# Designing an antibody against LuxR, substitution by substitution

The target is the regulatory protein LuxR from *Paenibacillus polymyxa*.

Target sequence (residues unprefixed): MLSQEEIKEFEAVQLFMERAFLVAPKLQPTLENLQLVGAICKKIEGIPLAIELAASRMSILTLEQMEERLASLLTLLTAG

Starting antibody Fv (heavy chain H:, light chain L:, each numbered sequentially): VH: EVQLVQSGAEVKKPGASVKVSCKASGYNITFFALYWVRQAPGQGLEWIGEINARWRFTNFNEKFKSRATLTVDTSTSTAYLELSSLRSEDTAVYYCARFSLFHYWGQGTLVTVSS VL: DIQMTQSPSSLSASVGDRVTITCKASQNISNFLAWFQQKPGKAPKGLIRSASTLLSGVPSRFSGSGSGTDFTLTISSLQPEDFATYYCQQNRSTPLTFGQGTKVEIK

Predicted structure:
């Protein structure tokens, strides 16, 4: 289990949080939130465009909802 | 190699402000949160707050929130702690630090508040 | 806020002794615990992160253990350069908080 300091070292997490703060300025970088961001970034394989698109949805989705929707989408895309 | 180099010692009167600098080299200062910690003479360590310049995010120990300001000048790779309305109990060595897989600390800046 | 309590506050030991320092958190912090060493007039130096992971360049005589609320730093064979004050620090949540410190004196 990575600490908040360790999670913050990933460029993908840095980019996600930078873009997320633009649309959700009250977001707090708690351990729980950073772990969710890390999981989201892993699901989209750290691809910068995907990170920017995902983070832009923070105005209407929680991190939990985003992770759940990404898991469902990936299951759909890989089931075929 | 990573280095954090702080400004020199300061002597202040009660009610004044102090601004301590911390120049980072060997890495991009925006890539990691920078922490500020102080240590009063003969006492332990106290976390003041953190800044992430890339996120435009600061967070403070509630004790300091009304009097502390954290900034980063990315063009000079320098972080600043400003503490206002100084009191004698603010006399301490002030450190900047980066905590990660590696721990880096500045050398410390003694701020003495005396009448 | 999460309070960190160290014991003992000070100890005297001889070169070669096994030294044990404990740190107790006021609530469960999992393994989000670091140990620091500070020599007089110097900045602190990181020793251990994540309760038990030695930082690069730290001698193997240092070890950390514990999880949850109870943590231990052990120096298996005290050396003259280990005369210092040791602090634990939780990084589970902000504000980050330190133990009061344990001063290790060589006698």
């Amino acid at each position: 289990m990575l600490s908040q300091e360790e999670i913050k070292e990933f460029e993908a997490v840095q980019l996600f949080m930078e873009r997320a703060f633009l649309v959700a300025p009250k977001l707090q970088p708690t351990l729980e939130n950073l772990q969710l961001v890390g999981a989201i970034c892993k699901k989209i394989e750290g691809i910068p465009l995907a990170i920017e698109l995902a983070a832009s949805r923070m105005s209407i989705l929680t991190l939990e909802q985003m992770e759940e929707r990404l898991a469902s989408l990936l299951t759909l895309l890989t089931a075929g | 190699e990573v280095q954090l180099v702080q400004s020199g010692a300061e002597v202040k009167k009660p009610g004044a402000s102090v601004k301590v600098s911390c120049k980072a080299s060997g890495y991009n200062i925006t890539f990691f949160a920078l922490y500020w910690v102080r240590q009063a003479p003969g006492q332990g360590l106290e976390w003041i707050g953190e800044i992430n310049a890339r996120w435009r995010f600061t967070n403070f120990n509630e004790k300091f929130k009304s009097r502390a300001t954290l900034t980063v000048d990315t063009s000079t790779s320098t972080a600043y702690l400003e503490l206002s309305s100084l009191r004698s109990e603010d006399t301490a060595v002030y450190y900047c630090a980066r905590f990660s897989l590696f721990h880096y600390w500045g050398q410390g800046t003694l701020v003495t508040v005396s009448s | 806020d999460i309070q960190m309590t160290q014991s003992p506050s000070s100890l005297s030991a001889s070169v070669g002794d096994r030294v044990t320092i404990t740190c107790k958190a006021s609530q469960n912090i999992s393994n989000f615990l670091a140990w620091f060493q500070q020599k007089p007039g110097k900045a602190p130096k990181g020793l251990i992160r994540s309760a038990s992971t030695l930082l690069s360049g730290v001698p193997s005589r240092f070890s950390g253990s514990g999880s949850g609320t109870d943590f231990t730093l052990t120096i298996s064979s005290l050396q003259p350069e280990d005369f210092a004050t040791y602090y634990c620090q939780q990084n589970r949540s902000t504000p980050l908080t330190f133990g009061q410190g344990t001063k290790v004196e060589i006698k």

None of these binders has been made or tested, so every structure and binding effect is a computed prediction.

## Round 1: H:W55F

Suppose we swap in H:W55F: is that an upgrade for binding? No, a large predicted downgrade. This CDR-H2 tryptophan nestles against K8, Q14, M17, E18, F21 and P29, and hydrogen bonds to Q14. With phenylalanine, the complex cannot be placed reliably. The smaller ring lacks the indole NH and probably fills the site poorly.

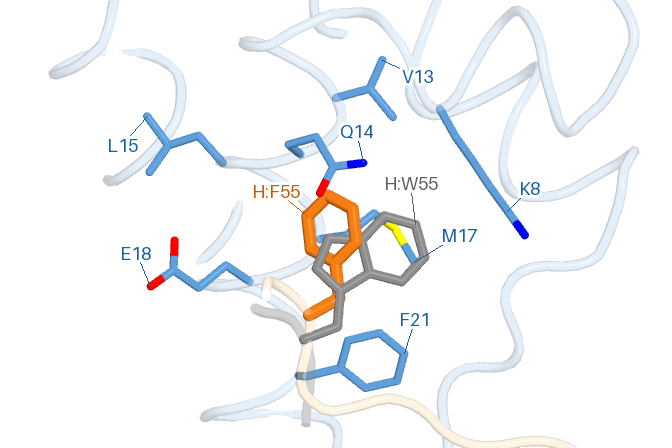
H:W55F overlaid on the earlier pose near Q14, M17 and F21, with the old side chain gray, the new one orange and target residues blue. Throughout, dashed lines are the polar contacts of just the one model drawn; the text counts only contacts that most of the models share.

## Round 2: H:F99R

Does H:F99R weaken binding? Yes, it is predicted to, severely. The CDR-H3 phenylalanine only grazes E5, whereas arginine meets L31 and Q35 in a different binding pose. The ring may matter more for shaping its loop than for touching the target.

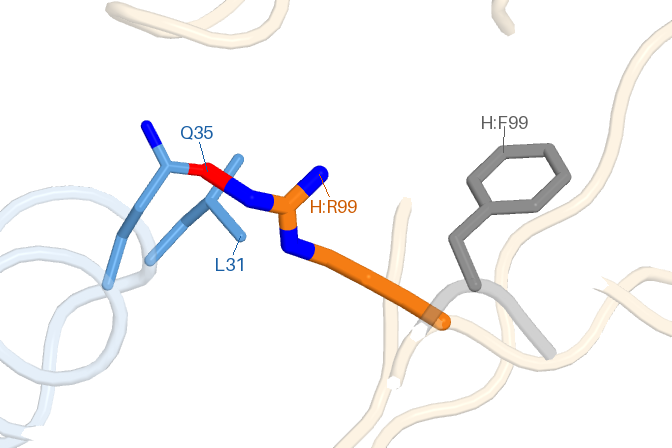
H:F99R with L31 and Q35, the old binder overlaid on the new pose.

## Round 3: H:N52D

Is binding worse or better with H:N52D? Much worse, by prediction. The CDR-H2 asparagine just brushes Q14, yet aspartate leaves the binding pose uncertain. So small a contact cannot explain this; perhaps asparagine supports the loop carrying H:R54 and H:W55.

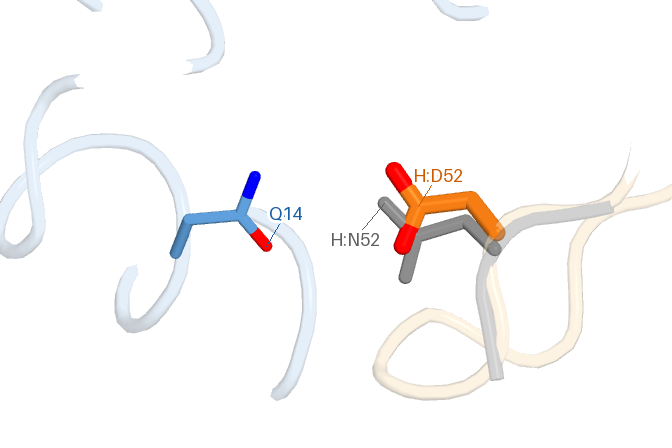
H:N52D near Q14, overlaid on the earlier pose.

## Round 4: H:F99I and L:R92N

Is the effect of H:F99I with L:R92N on affinity positive, negative or null? Strongly negative in the model, which finds no dependable pose. Isoleucine replaces the ring near E5, while asparagine removes a CDR-L3 arginine that rests on L31 and forms a salt bridge with E32. Either substitution could be responsible.

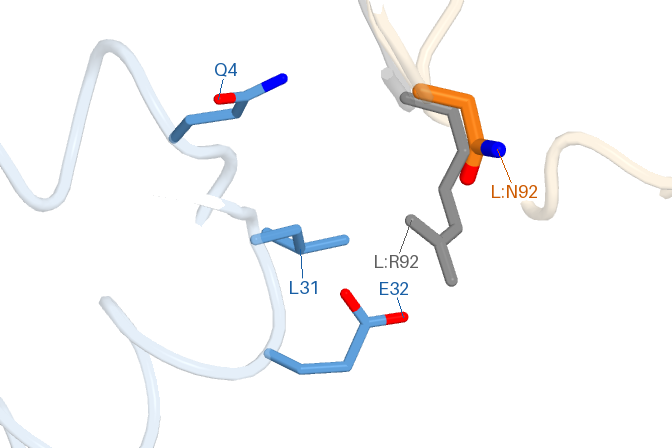
L:R92N near Q4, L31 and E32, overlaid on the earlier pose.

## Round 5: H:L101T

Does H:L101T help the antibody stick? Yes, predicted binding improves, and this becomes the incumbent. The CDR-H3 leucine lies against E6 and E9, with its backbone hydrogen bonded to E9. Threonine keeps that bond and adds one from its hydroxyl. A polar side chain plausibly suits these acidic neighbors better than a greasy one.

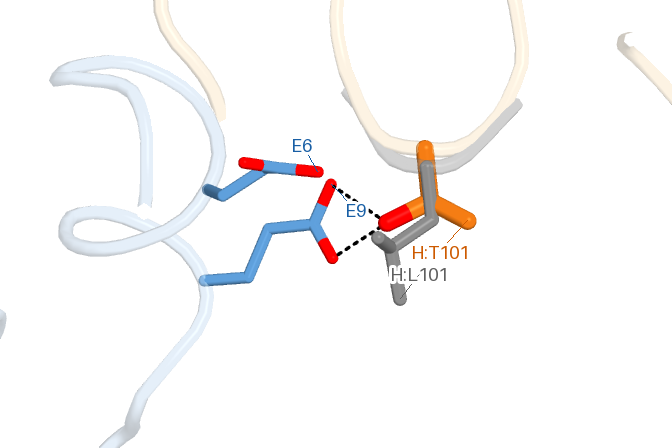
H:L101T beside E6 and E9.

## Round 6: H:N52G and L:S93D

Do H:N52G and L:S93D make a weaker binder? Yes, a far weaker one is predicted. Glycine gives up the faint Q14 contact, and aspartate in CDR-L3 skims Q4 as serine did. Although L:N91 and L:R92 gain contacts, H:R54 loses its E11 salt bridge and H:W55 its hydrogen bonds to Q14. That suggests a disturbed CDR-H2, but neither substitution is isolated.

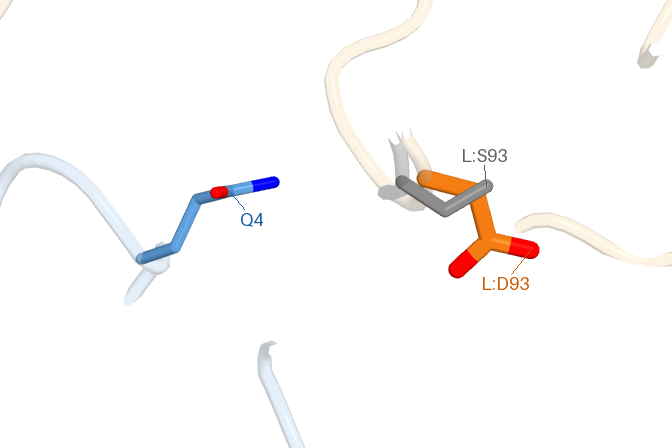
L:S93D beside Q4.

## Round 7: L:S30K

Would swapping in L:S30K be an upgrade? No, it is a computed downgrade. The CDR-L1 serine hardly reaches M1, while lysine lies against it without gaining a salt bridge. The contacts offer no clear reason for the loss.

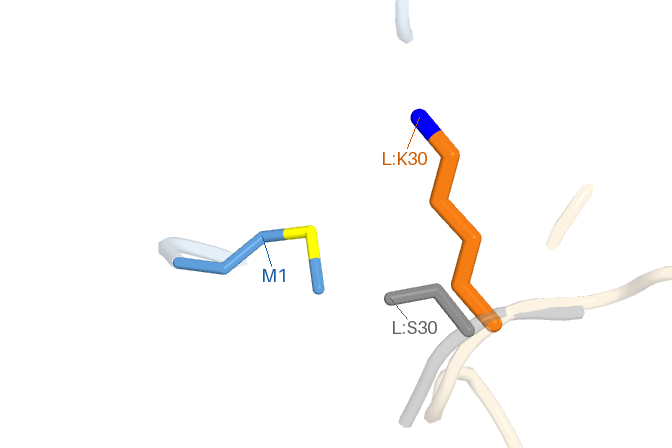
L:S30K beside M1.

## Round 8: H:F57Y

Does H:F57Y weaken binding? No, predicted binding looks unaffected, and the incumbent stays. Both rings sit against F21 and P29 from CDR-H2, and tyrosine adds a hydrogen bond to Q28. That bond may merely replace one to water.

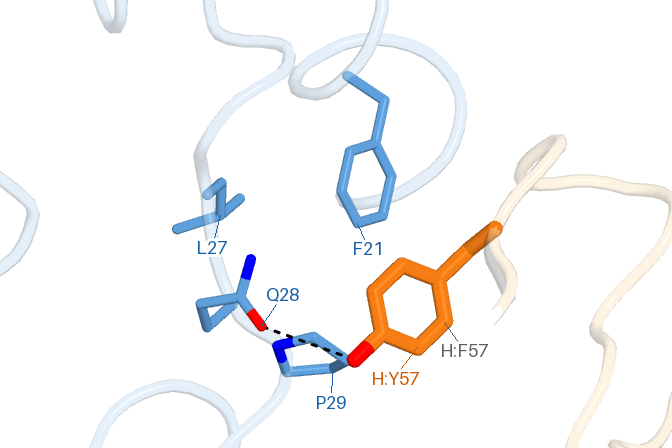
H:F57Y with F21, Q28 and P29.

## Round 9: H:R54N

Is binding worse or better with H:R54N? The prediction is far worse. This CDR-H2 arginine forms salt bridges with E11 and E18 and leans on Q14. Asparagine hydrogen bonds to Q14 in an altered pose. Short and neutral, it cannot span the glutamates, which likely help orient the antibody.

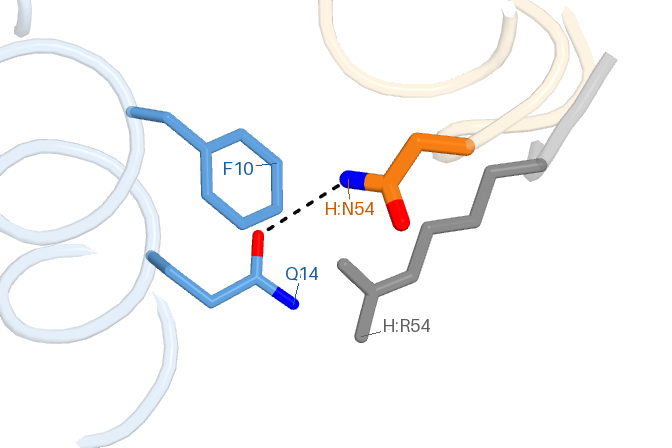
H:R54N with F10 and Q14, the old binder overlaid on the new pose.

## Round 10: H:T101K

Is the effect of H:T101K positive, negative or null? Essentially null for predicted affinity, so threonine stays. Lysine keeps the backbone hydrogen bond to E9 but loses the side-chain one, while the L:R92 backbone gains a bond to Q4. The hydroxyl thus seems dispensable, and polarity may be what matters here.

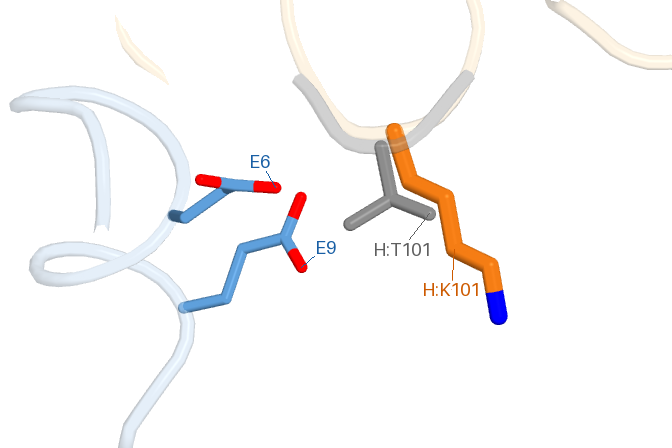
H:T101K beside E6 and E9.

## Round 11: H:F31T and L:T94Q

Do H:F31T and L:T94Q help the antibody stick? Yes, modelled binding improves, and both enter the incumbent. In CDR-H1, threonine preserves the backbone hydrogen bond to Q14. In CDR-L3, glutamine hydrogen bonds to Q4, where the shorter threonine had no lasting contact.

Elsewhere, H:R54 takes over from H:W55 in bonding to the Q14 side chain, and the L:R92 backbone bonds to Q4. The credit belongs to the pair, since neither is tried alone.

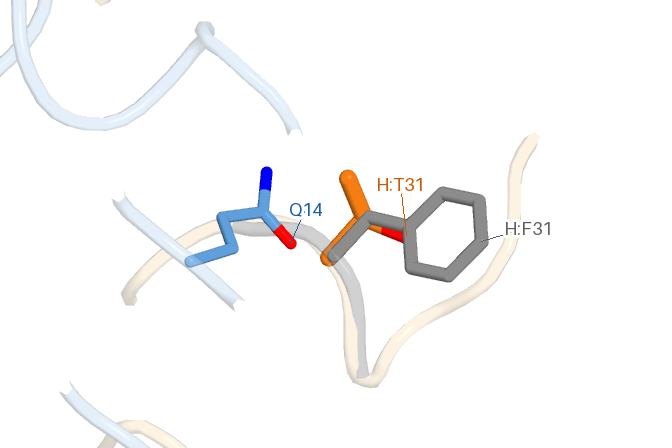
H:F31T beside Q14.

## Round 12: L:R92M

Does L:R92M make a weaker binder? Yes, weaker by prediction. Arginine offers the E32 salt bridge, contact with L31 and a backbone bond to Q4; methionine only glances off Q4 and L31. A long side chain without the charge apparently falls short.

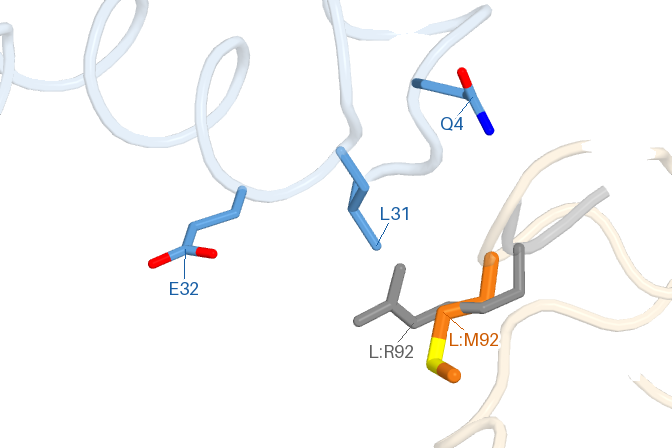
L:R92M with Q4, L31 and E32.

## Round 13: H:F57Y

Suppose H:F57Y goes into the current incumbent: is it an upgrade? No, the prediction is more of a wash, and phenylalanine stays. Tyrosine still covers F21 and P29, this time without bonding to Q28. The L:Q94 hydrogen bond to Q4 disappears at no evident net cost.

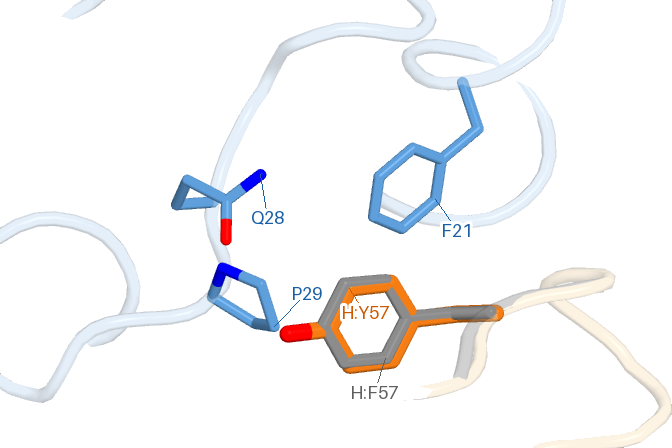
H:F57Y with F21, Q28 and P29.

## Round 14: H:F57L

Does H:F57L weaken binding? Yes, in the model it does. Leucine holds on to P29 but loses F21. The L:Q94 bond to Q4 goes too, but tyrosine tolerated that, so the missing aromatic contact is the likelier cause.

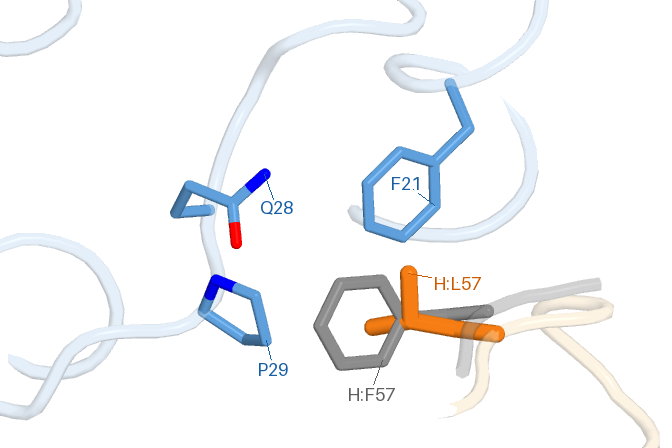
H:F57L with F21, Q28 and P29.

## Round 15: H:S100D and L:R49H

Is binding worse or better with H:S100D and L:R49H? Far worse, as computed, with no trustworthy pose. The CDR-H3 serine hydrogen bonds to E9, and the framework arginine forms a salt bridge with E6. Adding an acid while removing a positive charge probably suits this acidic stretch badly.

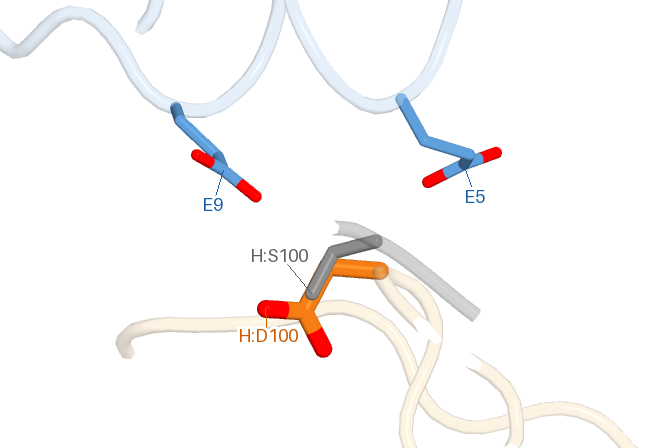
H:S100D near E5 and E9, overlaid on the earlier pose.

## Round 16: H:S100D

Is the effect of H:S100D alone positive, negative or null? Predicted affinity takes a negative turn. Serine's hydrogen bond gives way to a carboxylate close to E9, and the like charges presumably repel. The loss is milder than in round 15, suggesting that L:R49H adds harm there.

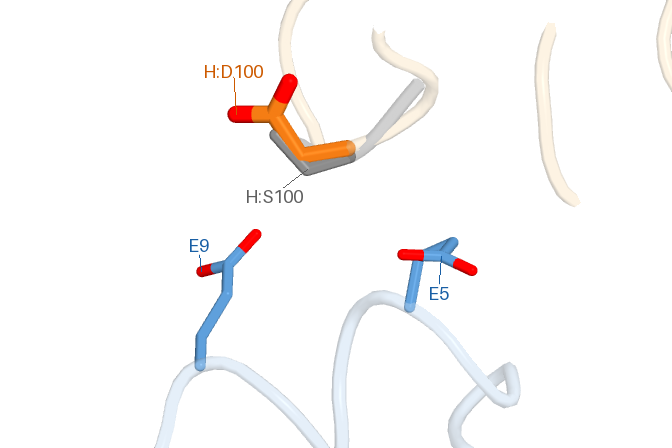
H:S100D beside E5 and E9.

## Round 17: H:W55F

Does H:W55F help the current incumbent stick? No, predicted binding is much worse. Phenylalanine retains K8, Q14, M17 and P29 but loses E18, F21 and the hydrogen bond to the Q14 backbone. H:R56 meets F21 in place of H:F57, and L:R92 lets go of Q4. The site appears to need the indole's breadth and its NH.

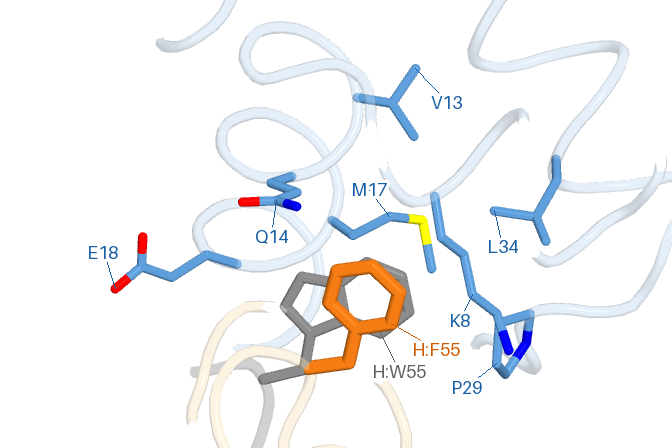
H:W55F among K8, Q14, M17, E18 and P29.

## Round 18: H:S100G

Does H:S100G make a weaker binder? No, a stronger one is predicted, and it becomes the incumbent. Glycine surrenders serine's hydrogen bond to E9 and only skims E5, E6 and E9. L:N91 settles against E5, while L:R92 loses its backbone bond to Q4. These contacts do not fully explain the gain; perhaps dropping the side chain eases a tight fit among the glutamates.

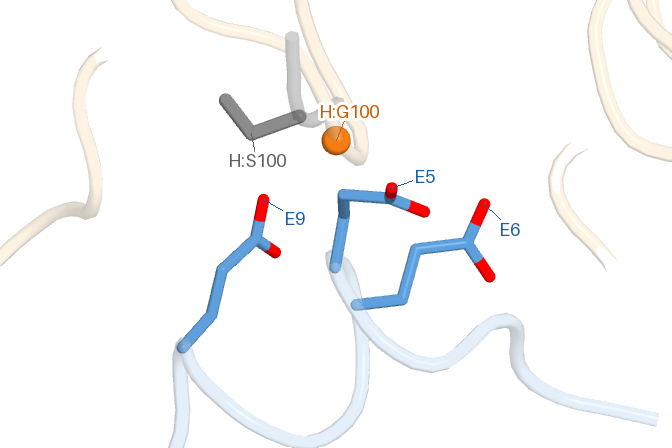
H:S100G with E5, E6 and E9.

## What LuxR wants from a binder

The best design carries H:F31T, H:S100G, H:L101T and L:T94Q. Its interface is modelled confidently, and it is predicted to bind far better than the starting antibody.

Final sequence: VH: EVQLVQSGAEVKKPGASVKVSCKASGYNITTFALYWVRQAPGQGLEWIGEINARWRFTNFNEKFKSRATLTVDTSTSTAYLELSSLRSEDTAVYYCARFGTFHYWGQGTLVTVSS VL: DIQMTQSPSSLSASVGDRVTITCKASQNISNFLAWFQQKPGKAPKGLIRSASTLLSGVPSRFSGSGSGTDFTLTISSLQPEDFATYYCQQNRSQPLTFGQGTKVEIK

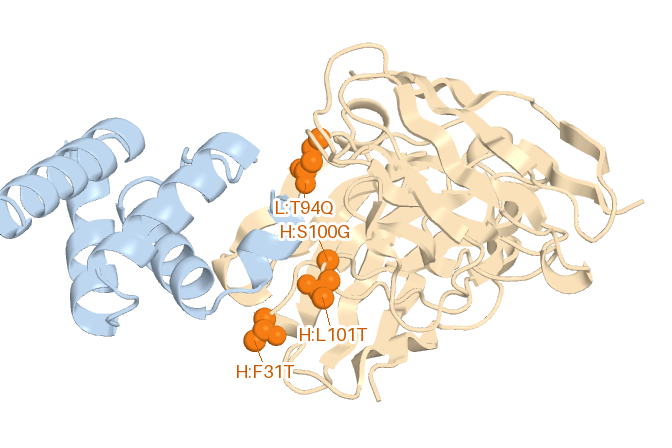
The whole final complex, with the target pale blue, the binder pale orange and side chains that differ from the start as orange spheres.

The predictions favor aromatic rings over the patch around M17, F21 and P29: tryptophan at H:55, and phenylalanine or tyrosine at H:57. They also favor positive charges facing the glutamates, with H:R54 at E11 and E18, L:R92 at E32 and, less certainly, L:R49 at E6. Beside E9, they prefer glycine at H:100 and a polar residue at H:101, where threonine and lysine fare alike.

H:T31 and L:Q94 are supported only as a pair. Other contacts are never varied: H:Y35 bonds to E5 and K8, H:E50 pairs with K8, L:N91 bonds to Q4 and E5, H:F32 meets E9, and L:F32 covers M1, S3 and L31.

The predictions argue against an acid beside E9, smaller side chains at H:55 or H:57, neutral replacements for the bridging arginines, and lysine at L:30. They also favor keeping H:N52 and H:F99, which scarcely touch the target but may hold the binding loops in shape.